Biochemist: A proline sits in a strand at this site, offering a nonpolar ring and no backbone NH. The target is a MarR family transcriptional regulator from Actinomycetes, and the design is a 64-residue minibinder.

Target: MSPAITLDPSIIGQAEKHHNALLHRILAGTGIDEAQWITLSQAAAAGGTVDRERHIATLAAKTTWAPTVVATAATRLTDRGLLLAAPGGELVVTEAGGRLVADLRSRTSTVLGRVYGVVPAADLAIAGRVLAAITAGLSRELKD

Starting design: SLEEKQGLVRRTLGRVLARLKRKFEAAVRAGDLVAAEYFARKYEAYEAFLPEQLQKLEEEDARA

Co-folded model of the target and the binder:
């Protein structure tokens, strides 16, 4: 019997590359790149107002990006009127920023809903737990 | 346009001000005077910020 398929780094890499390709296709024509999308959409998910420095640090940790990548993205989003630099070192998602997030989430959700929808929910839950455990383990190794 | 940019600022900050007012009122109802003062001061800062942003946009437009 051939071994059954199981999770390995190649499967993770191929899945990530295809998710990334979808994201870039959906971002095409919007005028924002991936760093700007993550910076904006995560601020919206946090309720639309975030502390700038804390938001930068949180996202750099989550993405393994340099903090300057996130800071530059926040500046570009502010220049575009999608964020507003506000008192107390805060960033506010503008009405335009919120509309863009809602539109892009709707488009992404439509495609991913079809793709993920063919997989049993129980299998997705297992995969989620497995990937979270692997990510936590790698995160600890990268600190050493 | 200037009008579009100023409209965006007004709508964006209007929502923030409304939320801060609701948080203030909730803190008062809860008897949480520290939180109530925090939200009142934050409300005042954002309220002052609105005309400053509108003026800044006018100045930028005049230079363009």
């Amino acid at each position: 019997m051939s071994p059954a398929i199981t999770l390995d780094p190649s499967i993770i890499g191929q899945a990530e590359k295809h998710h990334n390709a979808l994201l870039h296709r959906i971002l095409a024509g919007t005028g924002i790149d991936e760093a700007q999308w993550i910076t904006l959409s995560q601020a919206a998910a946090a309720g639309g107002t975030v502390d700038r420095e804390r938001h930068i640090a949180t996202l750099a940790a989550k993405t393994t990006w340099a903090p300057t990548v996130v800071a530059t993205a926040a500046t570009r989003l502010t220049d575009r009127g999608l964020l507003l630099a506000a008192p107390g070192g805060e960033l506010v998602v503008t009405e335009a920023g919120g509309r863009l997030v809602a539109d892009l989430r709707s488009r992404t959700s439509t495609v991913l809903g079809r793709v993920y929808g063919v997989v049993p929910a129980a299998d997705l839950a297992i995969a989620g737990r497995v990937l979270a455990a692997i990510t936590a383990g790698l995160s600890r190794e990268l600190k050493d | 346009s200037l009008e579009e940019k100023q409209g965006l600022v007004r709508r964006t900050l209007g929502r923030v001000l409304a939320r801060l007012k609701r948080k203030f009122e909730a803190a008062v109802r809860a008897g949480d005077l520290v939180a109530a003062e925090y939200f009142a001061r934050k409300y005042e800062a954002y309220e002052a910020f609105l005309p400053e942003q509108l003026q800044k946009l006018e100045e930028e437009d005049a230079r363009a």

How do they meet?

Structural biologist: Every structure and outcome here is computed, and none rests on a binding measurement. That proline is target Pro87. The binder's second helix covers it and its neighbors with Tyr46 and Phe49, while the first helix reaches target Leu84, Val92 and Glu95. Each candidate makes swaps in the binder and is compared with the working design, the best so far.

Biochemist: What does lysine 42 to leucine do?

Structural biologist: The candidate is expected to be a much weaker binder. Lys42, on the second helix, forms a salt bridge with target Glu90. Leucine cannot, though with no reliable pose the cause stays uncertain.

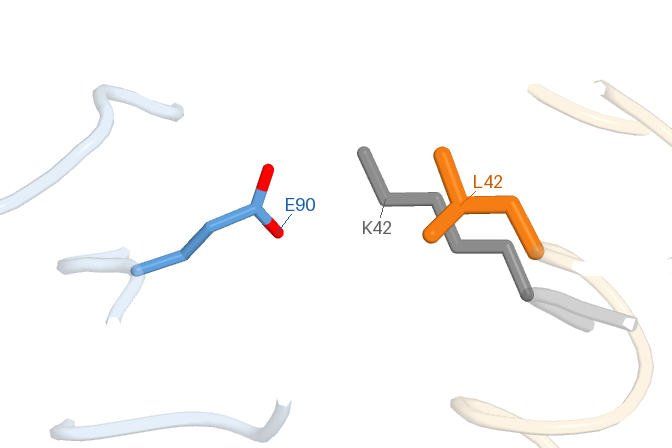
Lysine 42 to leucine near target Glu90, with the old side chain gray, the new one orange and target residues blue. Each close-up shows one of several predicted models, with close polar atoms joined by dashes; the text goes by what most predictions agree on, which may be fewer bonds.

Biochemist: And arginine 11 to tryptophan, on the first helix?

Structural biologist: It comes out behind in the prediction. Tryptophan still lies against target Glu95 and hydrogen-bonds to it, but Arg11's salt bridge goes, and binder Arg15 loses its hold on Glu95 too. A neutral ring seems a poor substitute for charge pairing.

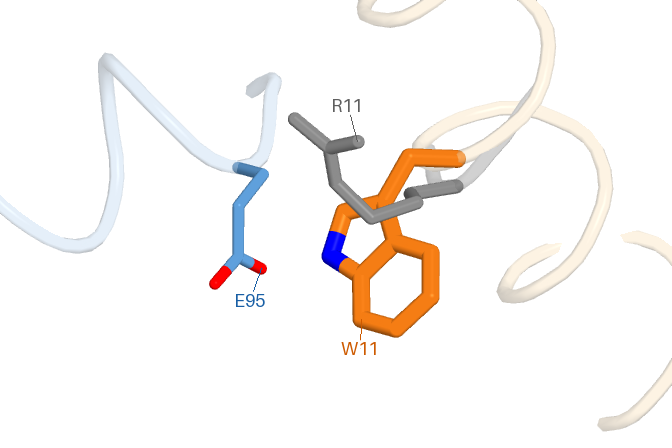
Arginine 11 to tryptophan beside target Glu95.

Biochemist: What about arginine 15 to histidine?

Structural biologist: The two designs are about level by the score. Histidine only grazes target Glu95, where arginine packs and pairs charges, so this salt bridge looks dispensable.

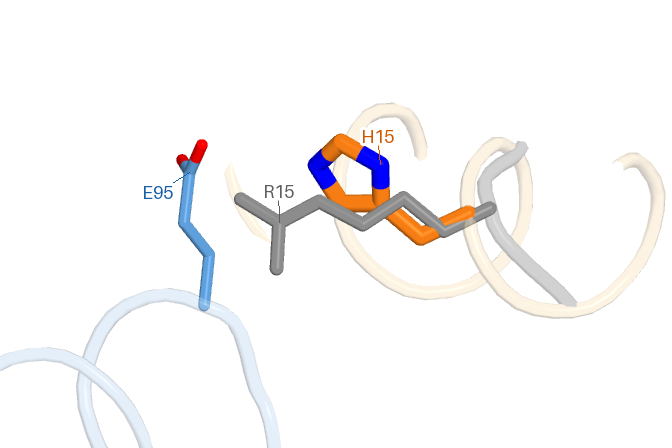
Arginine 15 to histidine near target Glu95.

Biochemist: Glutamine 53 to valine, on the second helix?

Structural biologist: The prediction hardly moves. Glutamine's faint contact with target Leu84 disappears, as does binder Arg15's salt bridge, and neither appears to matter much. The starting design stays.

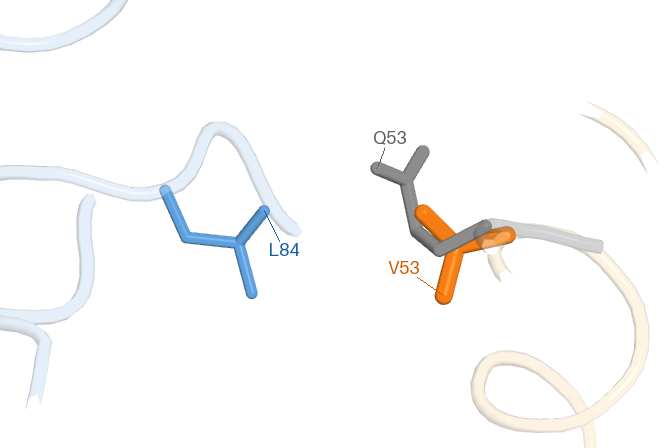
Glutamine 53 to valine near target Leu84.

Biochemist: Suppose we combine lysine 42 to tyrosine, alanine 45 to valine, tyrosine 46 to phenylalanine and phenylalanine 49 to arginine.

Structural biologist: That is far inferior by the score, and its placement is unreliable. The swaps remove groups that bond to target Glu90 and put a charge where Phe49 covers nonpolar target Leu84, Ala86 and Pro87. Their effects cannot be separated.

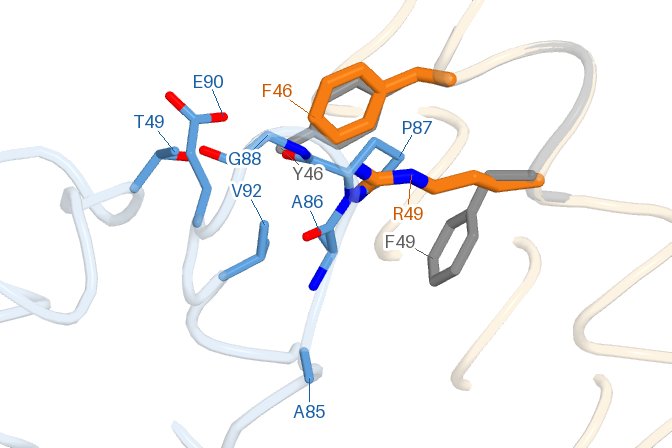
Tyrosine 46 to phenylalanine and phenylalanine 49 to arginine, laid onto the earlier pose near target Ala86, Pro87, Glu90 and Val92.

Biochemist: How does leucine 8 to alanine fare?

Structural biologist: It is expected to be a stronger binder, and becomes the working design. Leucine rests on target Thr94, Glu95 and Ala96; alanine keeps only Glu95. Binder Thr12 and Arg15 lose packing as well, but Arg11 no longer sits near the like-charged target Arg99. Perhaps the smaller side chain lets the first helix settle more comfortably.

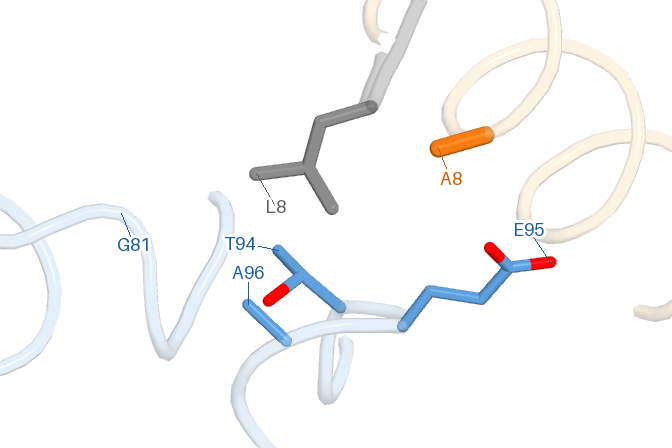
Leucine 8 to alanine beside target Thr94, Glu95 and Ala96.

Biochemist: Now take arginine 11 to tyrosine, leucine 13 to phenylalanine, arginine 15 to tyrosine and alanine 45 to proline.

Structural biologist: This falls far behind in the prediction, without a trustworthy pose. Arg11's bridge to target Glu95 is removed, and a larger ring replaces Leu13 against target Leu84. Proline may also distort the second helix where Ala45 now meets target Pro87.

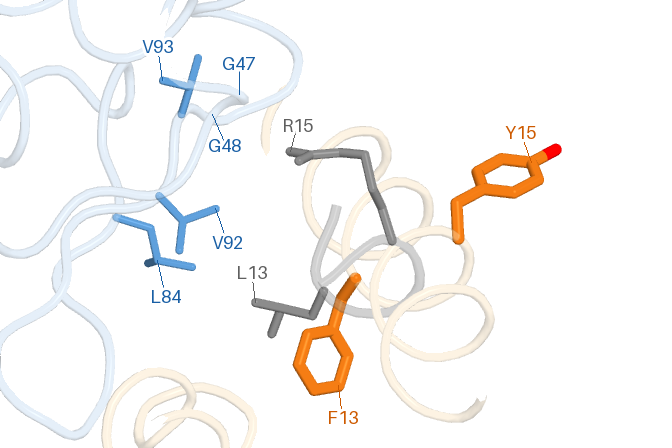
Leucine 13 to phenylalanine and arginine 15 to tyrosine, laid onto the earlier pose near target Gly47, Leu84 and Val92.

Biochemist: And phenylalanine 49 to tryptophan alone?

Structural biologist: Expect a much weaker binder. Tryptophan covers the same target Leu84, Ala86 and Pro87, yet binder Leu13 comes off Leu84 and binder Ala45 off Pro87. The larger ring probably props its neighbors away from the surface.

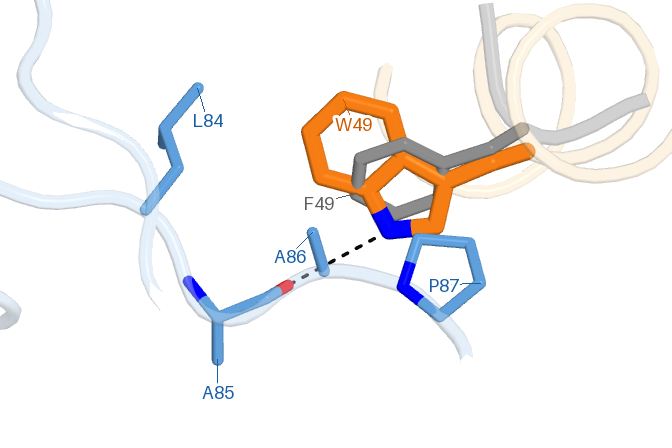
Phenylalanine 49 to tryptophan against target Leu84, Ala86 and Pro87.

Biochemist: What of alanine 8 to glutamate, arginine 19 to tyrosine, alanine 45 to lysine and tyrosine 46 to lysine?

Structural biologist: By the score it is greatly inferior, and no dependable pose emerges. Two lysines replace side chains resting on target Pro87, an acid replaces alanine beside target Glu95, and Arg19's hydrogen bond to the target Gly47 backbone is put at risk. Any could contribute.

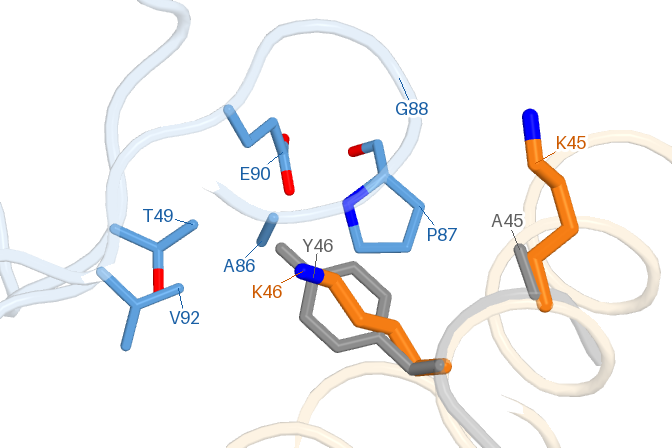
Tyrosine 46 to lysine and alanine 45 to lysine, laid onto the earlier pose near target Ala86, Pro87, Glu90 and Val92.

Biochemist: Consider alanine 8 to glutamate, threonine 12 to aspartate, glutamate 47 to phenylalanine and glutamate 58 to valine.

Structural biologist: It comes out a long way behind in the prediction, with its position unresolved. Binder Glu47 and Glu58 have no lasting target contact to lose. Positions 8 and 12 lie near target Glu95, so repulsion between acids is plausible.

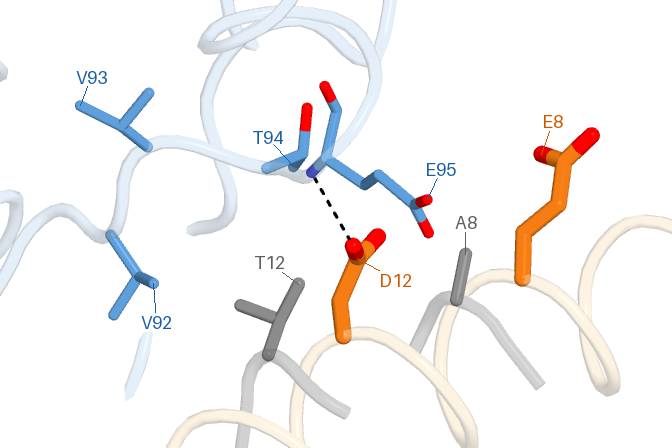
Threonine 12 to aspartate and alanine 8 to glutamate near target Val92, Val93, Thr94 and Glu95.

Biochemist: How about alanine 26 to glutamate, alanine 30 to serine, leucine 33 to tyrosine and proline 51 to glutamate?

Structural biologist: Predicted binding is essentially unchanged. None holds a contact with the target before or after, which may explain the tolerance. The swaps are not kept.

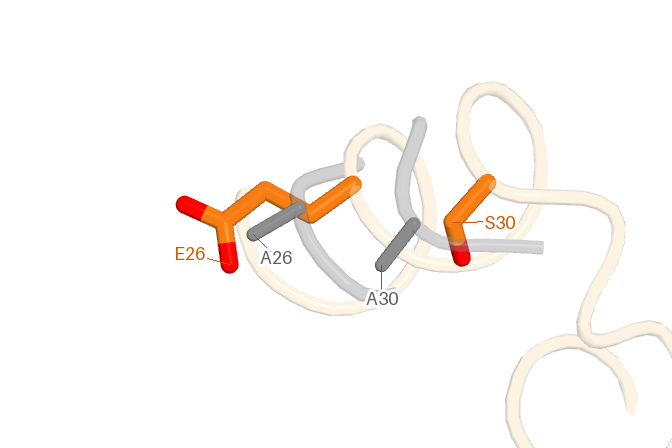
Alanine 26 to glutamate and alanine 30 to serine, with no target residue close enough to draw.

Biochemist: Threonine 12 to aspartate, alanine 30 to asparagine, lysine 42 to arginine and tyrosine 46 to phenylalanine?

Structural biologist: A far weaker binder is expected. Arg42 preserves the bridge to target Glu90, and Asp12 gains packing on target Thr94 and a hydrogen bond to the Glu95 backbone. However, Phe46 lacks the hydroxyl that bonds to Glu90, and both it and binder Ala45 lose their packing on target Pro87. Those losses may outweigh the gains, though no swap is isolated.

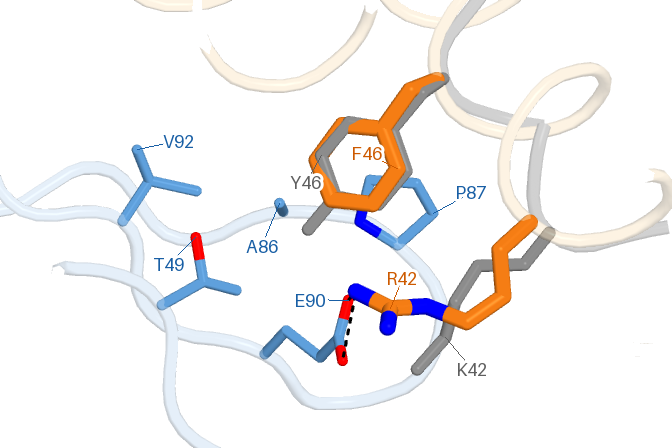
Tyrosine 46 to phenylalanine and lysine 42 to arginine near target Ala86, Pro87, Glu90 and Val92.

Biochemist: What happens with alanine 8 to tyrosine, arginine 11 to histidine, threonine 12 to tyrosine and tyrosine 46 to histidine?

Structural biologist: The candidate is markedly inferior by the score and cannot be placed with confidence. Bulky rings may crowd target Glu95 just as Arg11's charge is withdrawn, and histidine offers less surface than tyrosine to target Pro87 and Val92.

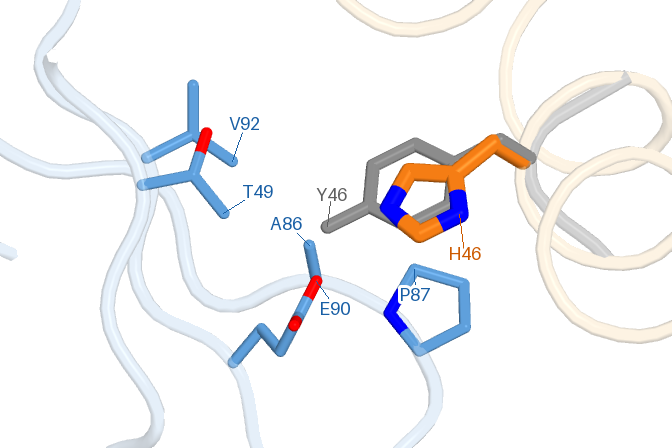
Tyrosine 46 to histidine, laid onto the earlier pose near target Ala86, Pro87, Glu90 and Val92.

Biochemist: And threonine 12 to arginine by itself?

Structural biologist: In the prediction it lands far behind. Threonine only skims the target here, whereas arginine packs against Val92 and Val93 and hydrogen-bonds to the Val93 backbone. Meanwhile binder Phe49 leaves target Leu84, suggesting that the new contacts disturb a more valuable one.

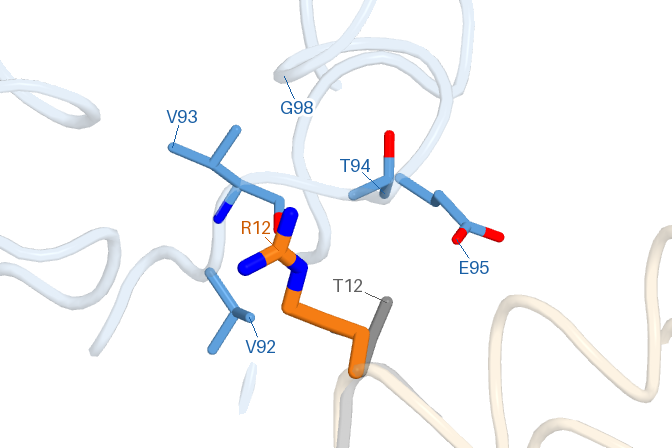
Threonine 12 to arginine beside target Val92 and Val93.

Biochemist: Take valine 9 to leucine, alanine 26 to glutamate, valine 34 to glutamate and lysine 42 to leucine.

Structural biologist: This is superior by the score and becomes the working design. Leu42 trades the salt bridge with target Glu90 for nonpolar packing on Pro87, Leu9 just reaches target Leu84, and both new glutamates stay clear of the target. Leu42 alone does badly in the starting design, so its effect seems to depend on Ala8 or the accompanying swaps. No single swap earns the credit.

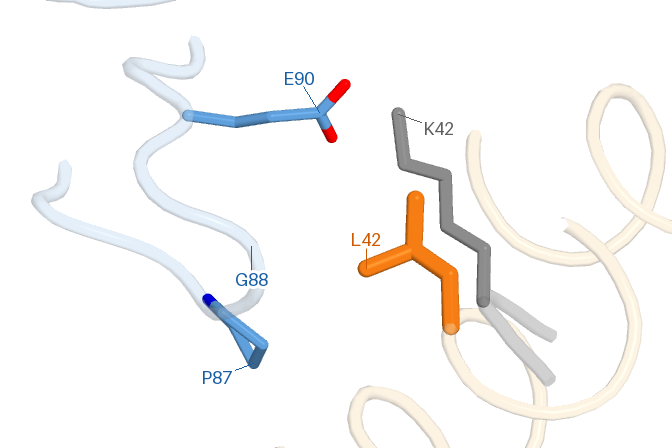
Lysine 42 to leucine near target Pro87, Gly88 and Glu90.

Biochemist: What about tyrosine 46 to valine?

Structural biologist: It is expected to be a much weaker binder, with no convincing pose. Tyrosine spans target Ala86, Pro87 and Val92 while hydrogen-bonding to Glu90. Valine is probably too short for that packing, and has no hydroxyl.

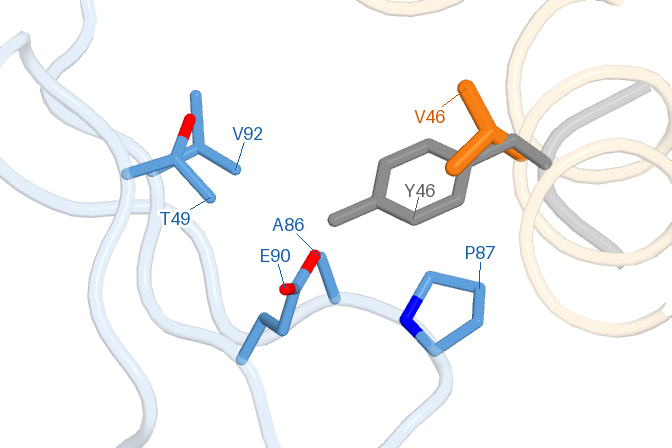
Tyrosine 46 to valine, laid onto the earlier pose near target Ala86, Pro87, Glu90 and Val92.

Biochemist: And arginine 11 to aspartate, arginine 19 to tryptophan, tyrosine 38 to arginine and phenylalanine 49 to methionine?

Structural biologist: It comes out far behind in the prediction, its pose uncertain. Aspartate would face target Glu95 with like charge, tryptophan alters the packing on target Thr49, and methionine removes the ring over target Leu84. The blame cannot be apportioned.

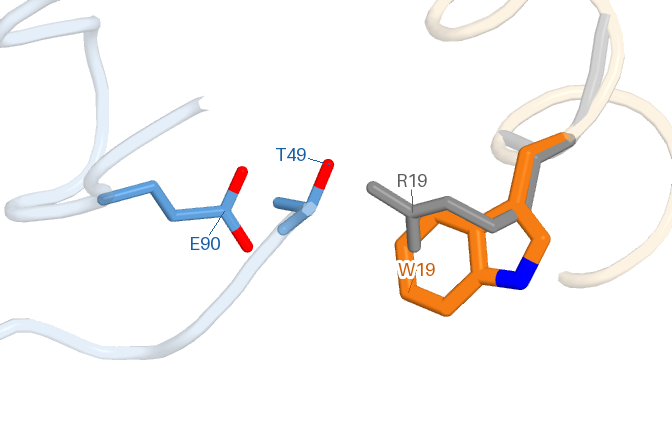
Arginine 19 to tryptophan, laid onto the earlier pose near target Thr49 and Glu90.

Biochemist: Which design is best overall?

Structural biologist: The one carrying Ala8, Leu9, Glu26, Glu34 and Leu42. It is expected to be a much stronger binder than the starting design, and its interface is modelled with confidence.

Final design: SLEEKQGALRRTLGRVLARLKRKFEEAVRAGDLEAAEYFARLYEAYEAFLPEQLQKLEEEDARA

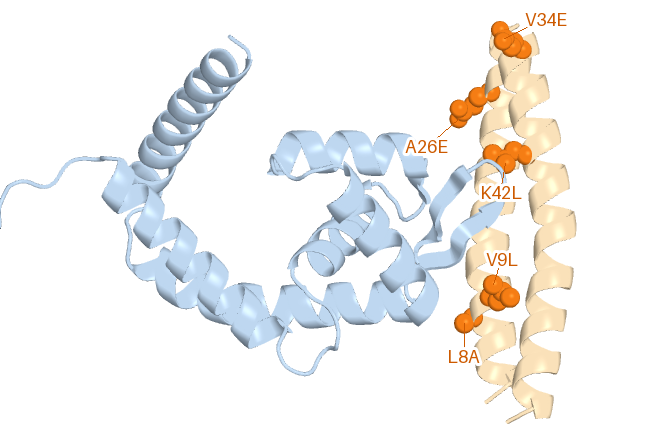
The final complex, with the target pale blue, the binder pale orange and side chains that differ from the start as orange spheres.

Biochemist: So what does this target want?

Structural biologist: The predictions favor close nonpolar cover of target Leu84, Ala86, Pro87 and Val92. At its center are binder Tyr46, whose hydroxyl also reaches target Glu90, and Phe49, whose ring seems the suitable size. Around them, binder Leu13 meets Leu84, Val16 meets Val92, Arg19 rests on target Thr49, and Ala45 and Leu42 lie on Pro87, the leucine being favored only alongside other swaps. Beside target Glu95, the preference is for a small side chain at binder position 8 and arginine at 11, while Arg15 appears optional.

The predictions discourage valine at 46, tryptophan at 11 or 49, arginine at 12 and, less certainly, acids facing Glu95. Extra contacts seem not to pay when they loosen the central packing.